Interviewer: The target is PHD finger protein ING2, from Mesangiospermae.

Target sequence: MAIARTGVFVDDYLEYSSTLAAELQRLLSTMRELDERSHGLINQTRDQTKYCLGMAYHSSKKAILEDDEEAIEKMKKEIEANQENALSLCTEKVLLAKQAYDLIESHVKRLDEDLNQFAEDLKQV

Starting minibinder: MDIEILDKFLEIISEIKELLESALEDIKEVIDDPDEYDKYKETFDELIDLLDELEAEIEELKEALE

Co-folded model of the target and the binder:
Amino acid sequence: MAIARTGVFVDDYLEYSSTLAAELQRLLSTMRELDERSHGLINQTRDQTKYCLGMAYHSSKKAILEDDEEAIEKMKKEIEANQENALSLCTEKVLLAKQAYDLIESHVKRLDEDLNQFAEDLKQV
Amino acid sequence: MDIEILDKFLEIISEIKELLESALEDIKEVIDDPDEYDKYKETFDELIDLLDELEAEIEELKEALE
Repeated sequence: MAIARTGVFVDDYLEYSSTLAAELQRLLSTMRELDERSHGLINQTRDQTKYCLGMAYHSSKKAILEDDEEAIEKMKKEIEANQENALSLCTEKVLLAKQAYDLIESHVKRLDEDLNQFAEDLKQV
Repeated sequence: MDIEILDKFLEIISEIKELLESALEDIKEVIDDPDEYDKYKETFDELIDLLDELEAEIEELKEALE
């Protein structure tokens, strides 16, 4: 009796776990893509900021100010846009973490209940 | 067969934890407000704690089946 119940519990749990694993694999793939994009934007923004500071330095050395100021302002706007995009990607990662939390919490709660029931069934034999 | 799916599940969990740490590093760099960062860090730490609990229960199940 207890051995037969153990086999049913394990089979049911493994089937349930296979479904969660598929959902987590999809979330993992999405988070990897977001992580690659945010790393790229952060690195690009760092490089753009370094270049923009160099342009400002040369402008202060009594260069042609009108053309330099327009290029600096255009670069500043691009940096700001990339910073907003990086923030948006990081906000998406937080949302995915909250979704993963809900899925995993449900799974842990079910596993705890099933393990407690399994332990109780063994005591009655 | 049964053991293989549990090993696969443990691998997915490990990869999620690595990505959570990487994501938190990016969030720290992008978020200026330390109070806002601390809230997001708490969310990620709670998920990591759940993943550690799940890993422990899966390892316990694996050992019982072996």

The structures and binding effects here are all computed, not measured.

What comes of changing the binder's aspartate 26 to glutamate? In the first helix, it contacts target Ser38, Ile42 and Lys93, near negatively charged Asp35.

Designer: Computed binding drops sharply. Glu26 keeps those partners and adds target His39, while binder Glu29 loses target Ile42. These contacts don't explain so large a fall.

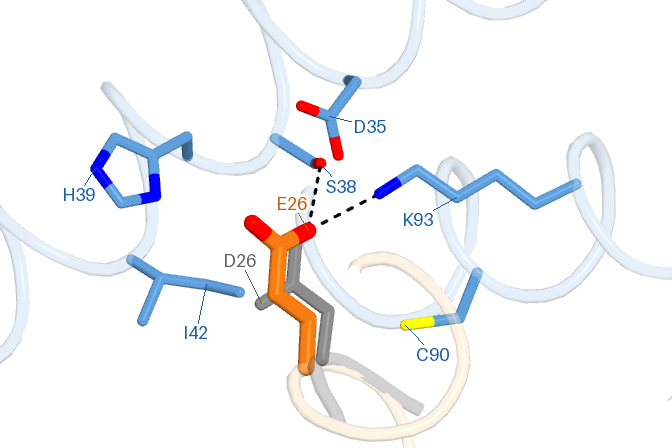
Aspartate 26 to glutamate, old side chain gray and new orange, with target Asp35, Ser38, His39, Ile42 and Lys93 in blue. The close-ups each come from a single predicted structure, whose polar contacts are dashed; some don't hold up in repeat predictions, and the text doesn't count them.

Interviewer: What about glutamate 15 to glutamine, phenylalanine 44 to tryptophan, glutamate 53 to lysine and leucine 54 to asparagine? Glu15 pairs with target Arg32; the others, in the second helix, touch target Val94, Ala97, His107 and Val108.

Designer: The design ranks far lower, with no reliable placement. Losing a salt bridge and making a packing residue polar could both contribute.

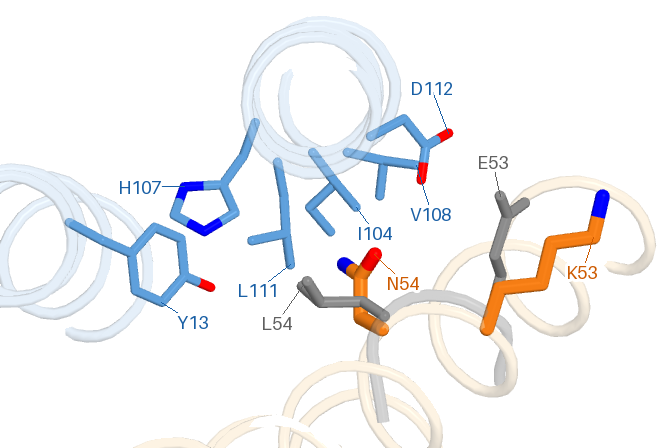
Changes at 53 and 54, overlaid on the earlier pose near target His107, Val108 and Asp112.

Interviewer: And aspartate 7 to glutamine, isoleucine 16 to valine, leucine 47 to valine and glutamate 53 to asparagine? Asp7 has no steady partner; Ile16 touches target Leu24, Leu47 meets Ala97, Ala100 and Tyr101, and Glu53 meets Val108.

Designer: It is predicted to bind much worse. Val16 switches to target Leu28, Val47 keeps only Tyr101, and Asn53 loses contact. Shorter side chains probably thin the packing.

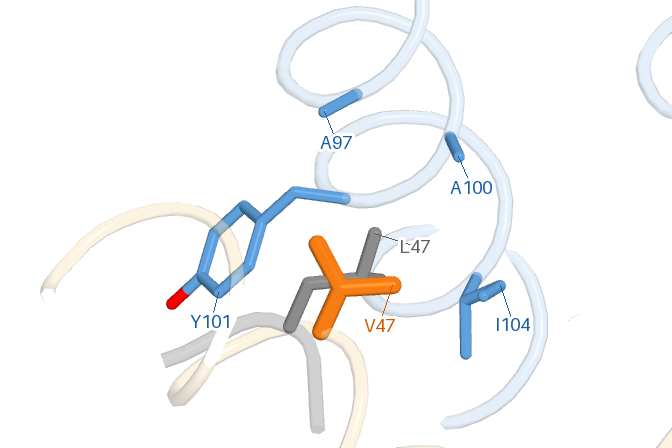
Leucine 47 to valine, beside target Ala97, Ala100 and Tyr101.

Interviewer: Take isoleucine 5 to valine, glutamate 15 to leucine, leucine 19 to methionine and serine 22 to glutamate. Ile5 rests on target Leu14; the rest contact the stretch from Leu28 to Asp35.

Designer: Computed binding goes down steeply. Val5 and Leu15 only graze the target, and Met19 loses its Asp35. Glu22 trades a hydrogen bond to that aspartate for likely repulsion.

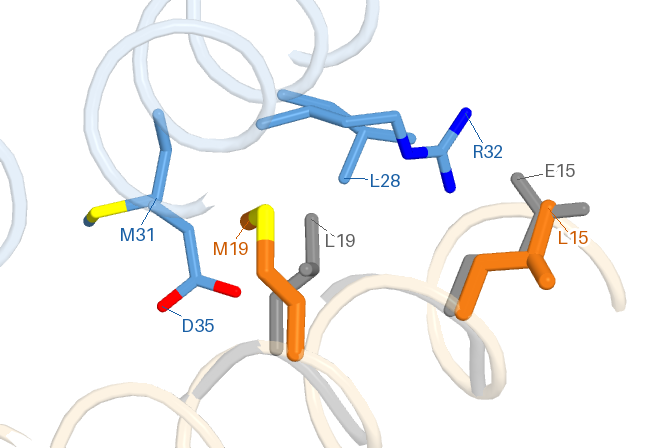
Changes at 15 and 19, with target Leu28, Met31, Arg32 and Asp35.

Interviewer: How about glutamate 15 to tryptophan, tyrosine 40 to tryptophan, leucine 47 to phenylalanine and leucine 50 to phenylalanine? Glu15 pairs with target Arg32; the others line the target helix from Val94 to Glu105.

Designer: That is computed to be highly unfavorable, and no dependable pose emerges. So much aromatic bulk may not fit between the helices.

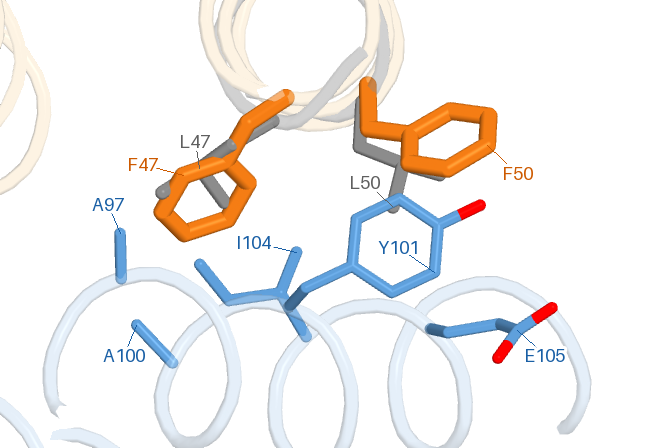
Changes at 47 and 50, overlaid on the earlier pose near target Ala97, Tyr101 and Ile104.

Interviewer: Consider isoleucine 5 to valine, alanine 23 to isoleucine, phenylalanine 44 to tryptophan and glutamate 46 to serine. In order, they touch target Leu14, Lys93, Val94 with Ala97, and, faintly, Tyr101.

Designer: This ranks much lower. Val5 loosens on target Leu14, Ile23 adds Met31, Trp44 finds nothing new, and binder Leu47 loses target Ala100. No single cause stands out.

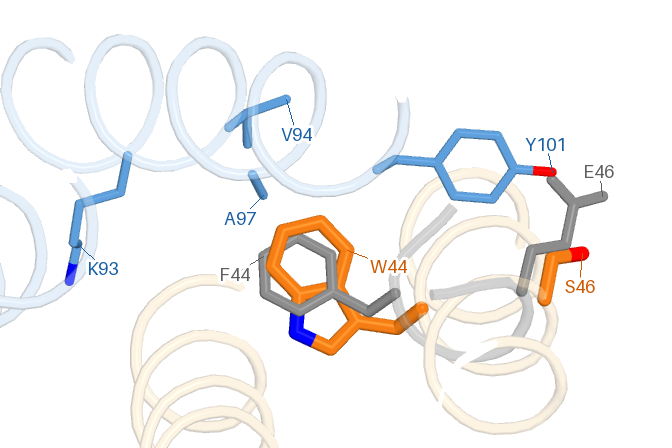
Changes at 44 and 46, with target Val94, Ala97 and Tyr101.

Interviewer: What about aspartate 2 to glutamine, alanine 23 to valine, leucine 50 to histidine and isoleucine 58 to phenylalanine? Asp2 and Ile58 brush target Leu14 and Tyr13; Ala23 meets Lys93, and Leu50 meets Tyr101, Ile104 and Glu105.

Designer: Predicted binding is far worse. Val23 gains target Cys90 and Phe58 reaches Ile104 and Val108, but His50 keeps only Tyr101. A polar ring may suit that oily patch poorly.

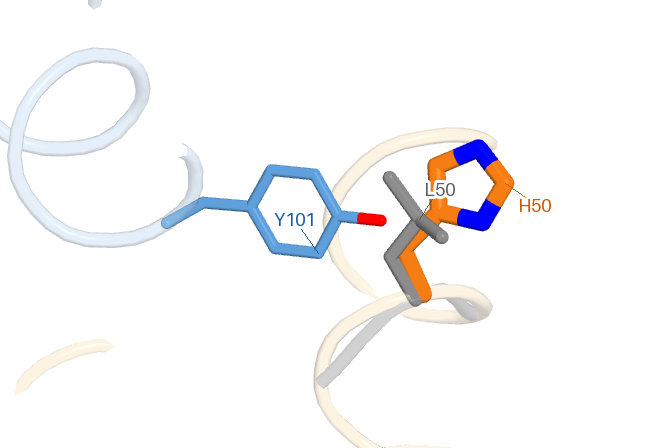
Leucine 50 to histidine beside target Tyr101, with the old binder overlaid on the new pose.

Interviewer: And leucine 6 to glutamine, glutamate 15 to aspartate, serine 22 to alanine and glutamate 53 to aspartate? Their respective target partners include Leu14, Arg32, Asp35 and Val108.

Designer: Computed binding goes down, and the binder sits differently. The first three lose steady contact, while Asp53 now pairs with target Arg32. Losing those anchors may undo the original pose.

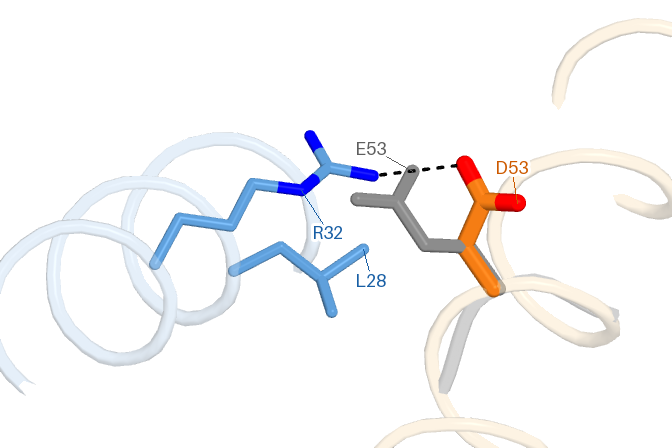
Glutamate 53 to aspartate near target Leu28 and Arg32, with the old binder overlaid on the new pose.

Interviewer: What does alanine 23 to leucine do alone? The alanine sits against target Lys93.

Designer: It is computed to be very unfavorable, leaving the pose uncertain. Space there is probably tight, consistent with the designs carrying isoleucine or valine.

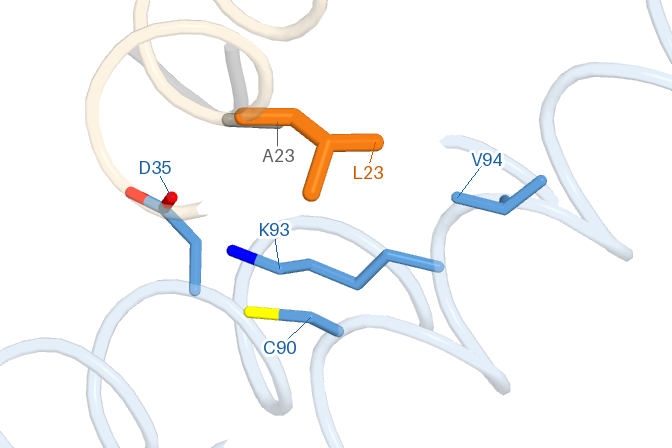
Alanine 23 to leucine, with target Asp35, Cys90, Lys93 and Val94.

Interviewer: And isoleucine 5 to phenylalanine alone? Ile5 touches just target Leu14.

Designer: It is predicted to bind far better and becomes the best design so far. Phe5 spreads across target Leu14, Ser17, Ser18 and Ala21. Those small serines and alanine probably leave room for a flat ring, outweighing contacts lost by binder Leu6 and Phe9.

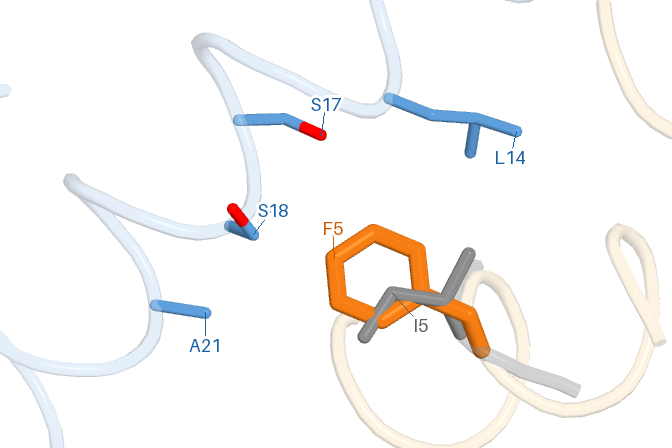
Isoleucine 5 to phenylalanine, with target Leu14, Ser17, Ser18 and Ala21.

Interviewer: Keeping Phe5, what about leucine 20 to isoleucine, isoleucine 27 to phenylalanine, valine 30 to isoleucine and glutamate 57 to glutamine? Leu20 grazes target Met31 and Ala97, Ile27 and Val30 share Cys90, and Glu57 touches Leu111.

Designer: The design ranks far lower. Phe27 adds target Val94 and Gln57 hydrogen-bonds to Val108's backbone, but Ile20 loses contact and Ile30 loses Cys90. The extra bulk may disturb the fit.

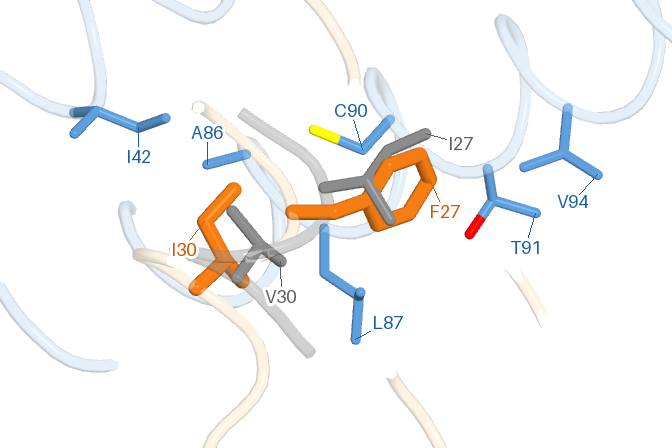
Changes at 27 and 30, with target Ile42, Leu87, Cys90 and Val94.

Interviewer: Take phenylalanine 5 to tyrosine, aspartate 26 to leucine, threonine 43 to histidine and leucine 50 to methionine. Their target partners include Leu14, Ser38, Lys98 and Tyr101, respectively.

Designer: Computed binding falls heavily, in a different pose: Tyr5 lands on target Tyr101, Leu26 near Phe118, His43 on Leu14 and Met50 around Leu24. Removing Asp26's polar contacts may help dislodge the binder.

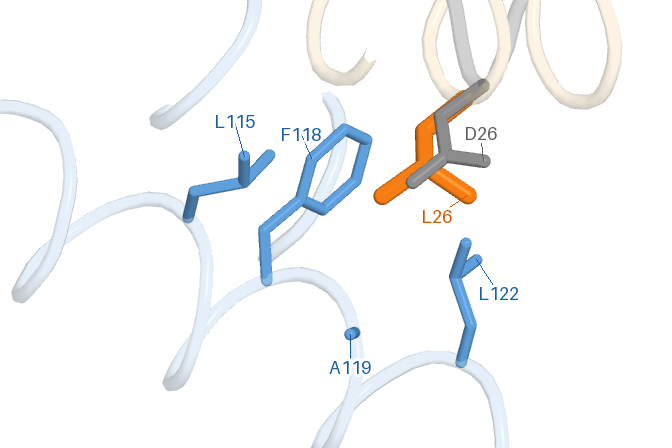
Aspartate 26 to leucine near target Leu115, Phe118 and Leu122, with the old binder overlaid on the new pose.

Interviewer: What about phenylalanine 9 to glutamate? The ring lies on target Ser17, Leu20 and Ala21.

Designer: It is predicted to bind much worse, without a trustworthy pose. Burying a charge on that largely nonpolar surface is probably costly.

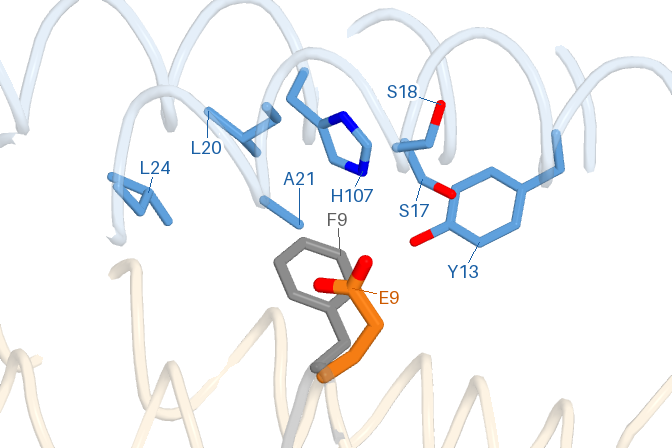
Phenylalanine 9 to glutamate, overlaid on the earlier pose near target Ser17, Leu20 and Ala21.

Interviewer: And the binder's leucine 24 to isoleucine? It has no steady target partner.

Designer: Computed binding is about unchanged, so leucine stays. Ile24 makes no steady contact either, which likely explains the tolerance.

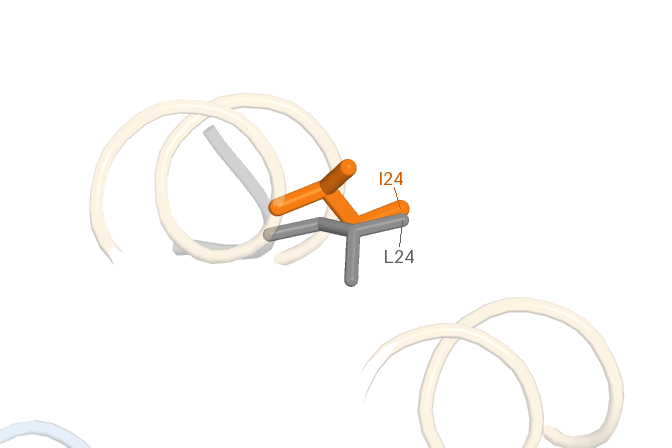
Leucine 24 to isoleucine, with no target residue close enough to draw.

Interviewer: Consider aspartate 2 to threonine, phenylalanine 5 to leucine, aspartate 26 to arginine and glutamate 46 to leucine. Asp2 and Phe5 share target Leu14, Asp26 pairs with Lys93, and Glu46 brushes Tyr101.

Designer: This ranks far lower, with no settled placement. The ring at 5 is gone, and target Lys93 might repel Arg26, though neither effect is isolated.

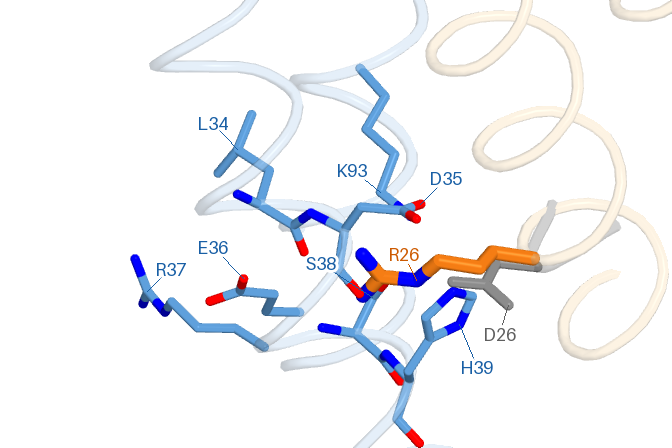
Aspartate 26 to arginine, overlaid on the earlier pose near target Asp35, Ser38, His39 and Lys93.

Interviewer: How about aspartate 2 to isoleucine, serine 14 to isoleucine, isoleucine 16 to valine and threonine 43 to glutamate? Ser14 has no steady partner; Asp2 touches target Leu14, Ile16 meets Leu24 and Leu28, and Thr43 meets Lys98.

Designer: Computed binding goes up, so all four are kept. The pose shifts: Ile2 meets target Tyr13, Val16 meets Met31 and Ala97, and Glu43 forms a salt bridge with Lys98, while binder Asp26 loses its bridge to target Lys93. Ile14 stays clear. New packing and charge pairing may both help, but no change earns individual credit.

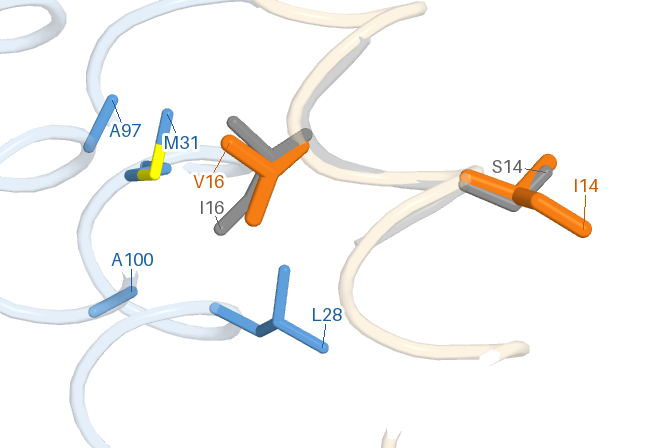
Changes at 14 and 16 near target Leu28, Met31 and Ala97, with the old binder overlaid on the new pose.

Interviewer: Which design is best overall?

Designer: That one, which ranks far above the start and has a confidently predicted interface. It carries Ile2, Phe5, Ile14, Val16 and Glu43.

Final sequence: MIIEFLDKFLEIIIEVKELLESALEDIKEVIDDPDEYDKYKEEFDELIDLLDELEAEIEELKEALE

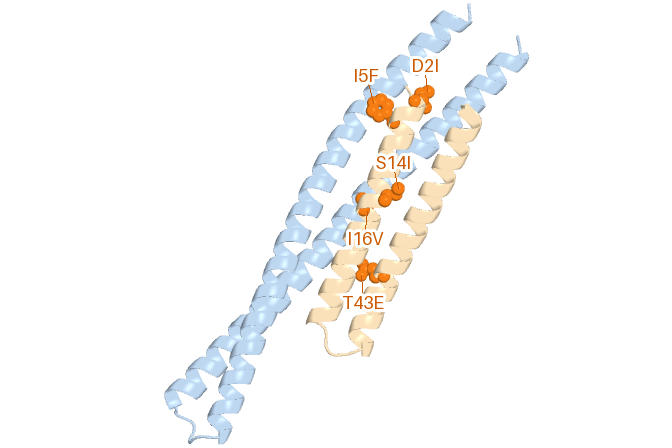
The final complex, target pale blue and binder pale orange, with changed side chains as orange spheres.

Interviewer: What does this target want from a binder?

Designer: The predictions most clearly favor phenylalanines at binder positions 5 and 9, covering the target helix from Leu14 to Leu24, with a small alanine at 23 and aspartate at 26 near target Ser38 and His39. With less certain evidence, they favor leucines at 47, 50 and 54 along the target's Ala97 to Val108, glutamates at 15 and 43 facing target Arg32 and Lys98, and serine at 22 beside target Asp35. They disfavor charge at 9, bulk at 23, lengthening 26 even to glutamate, and probably several larger aromatics added together on the second helix.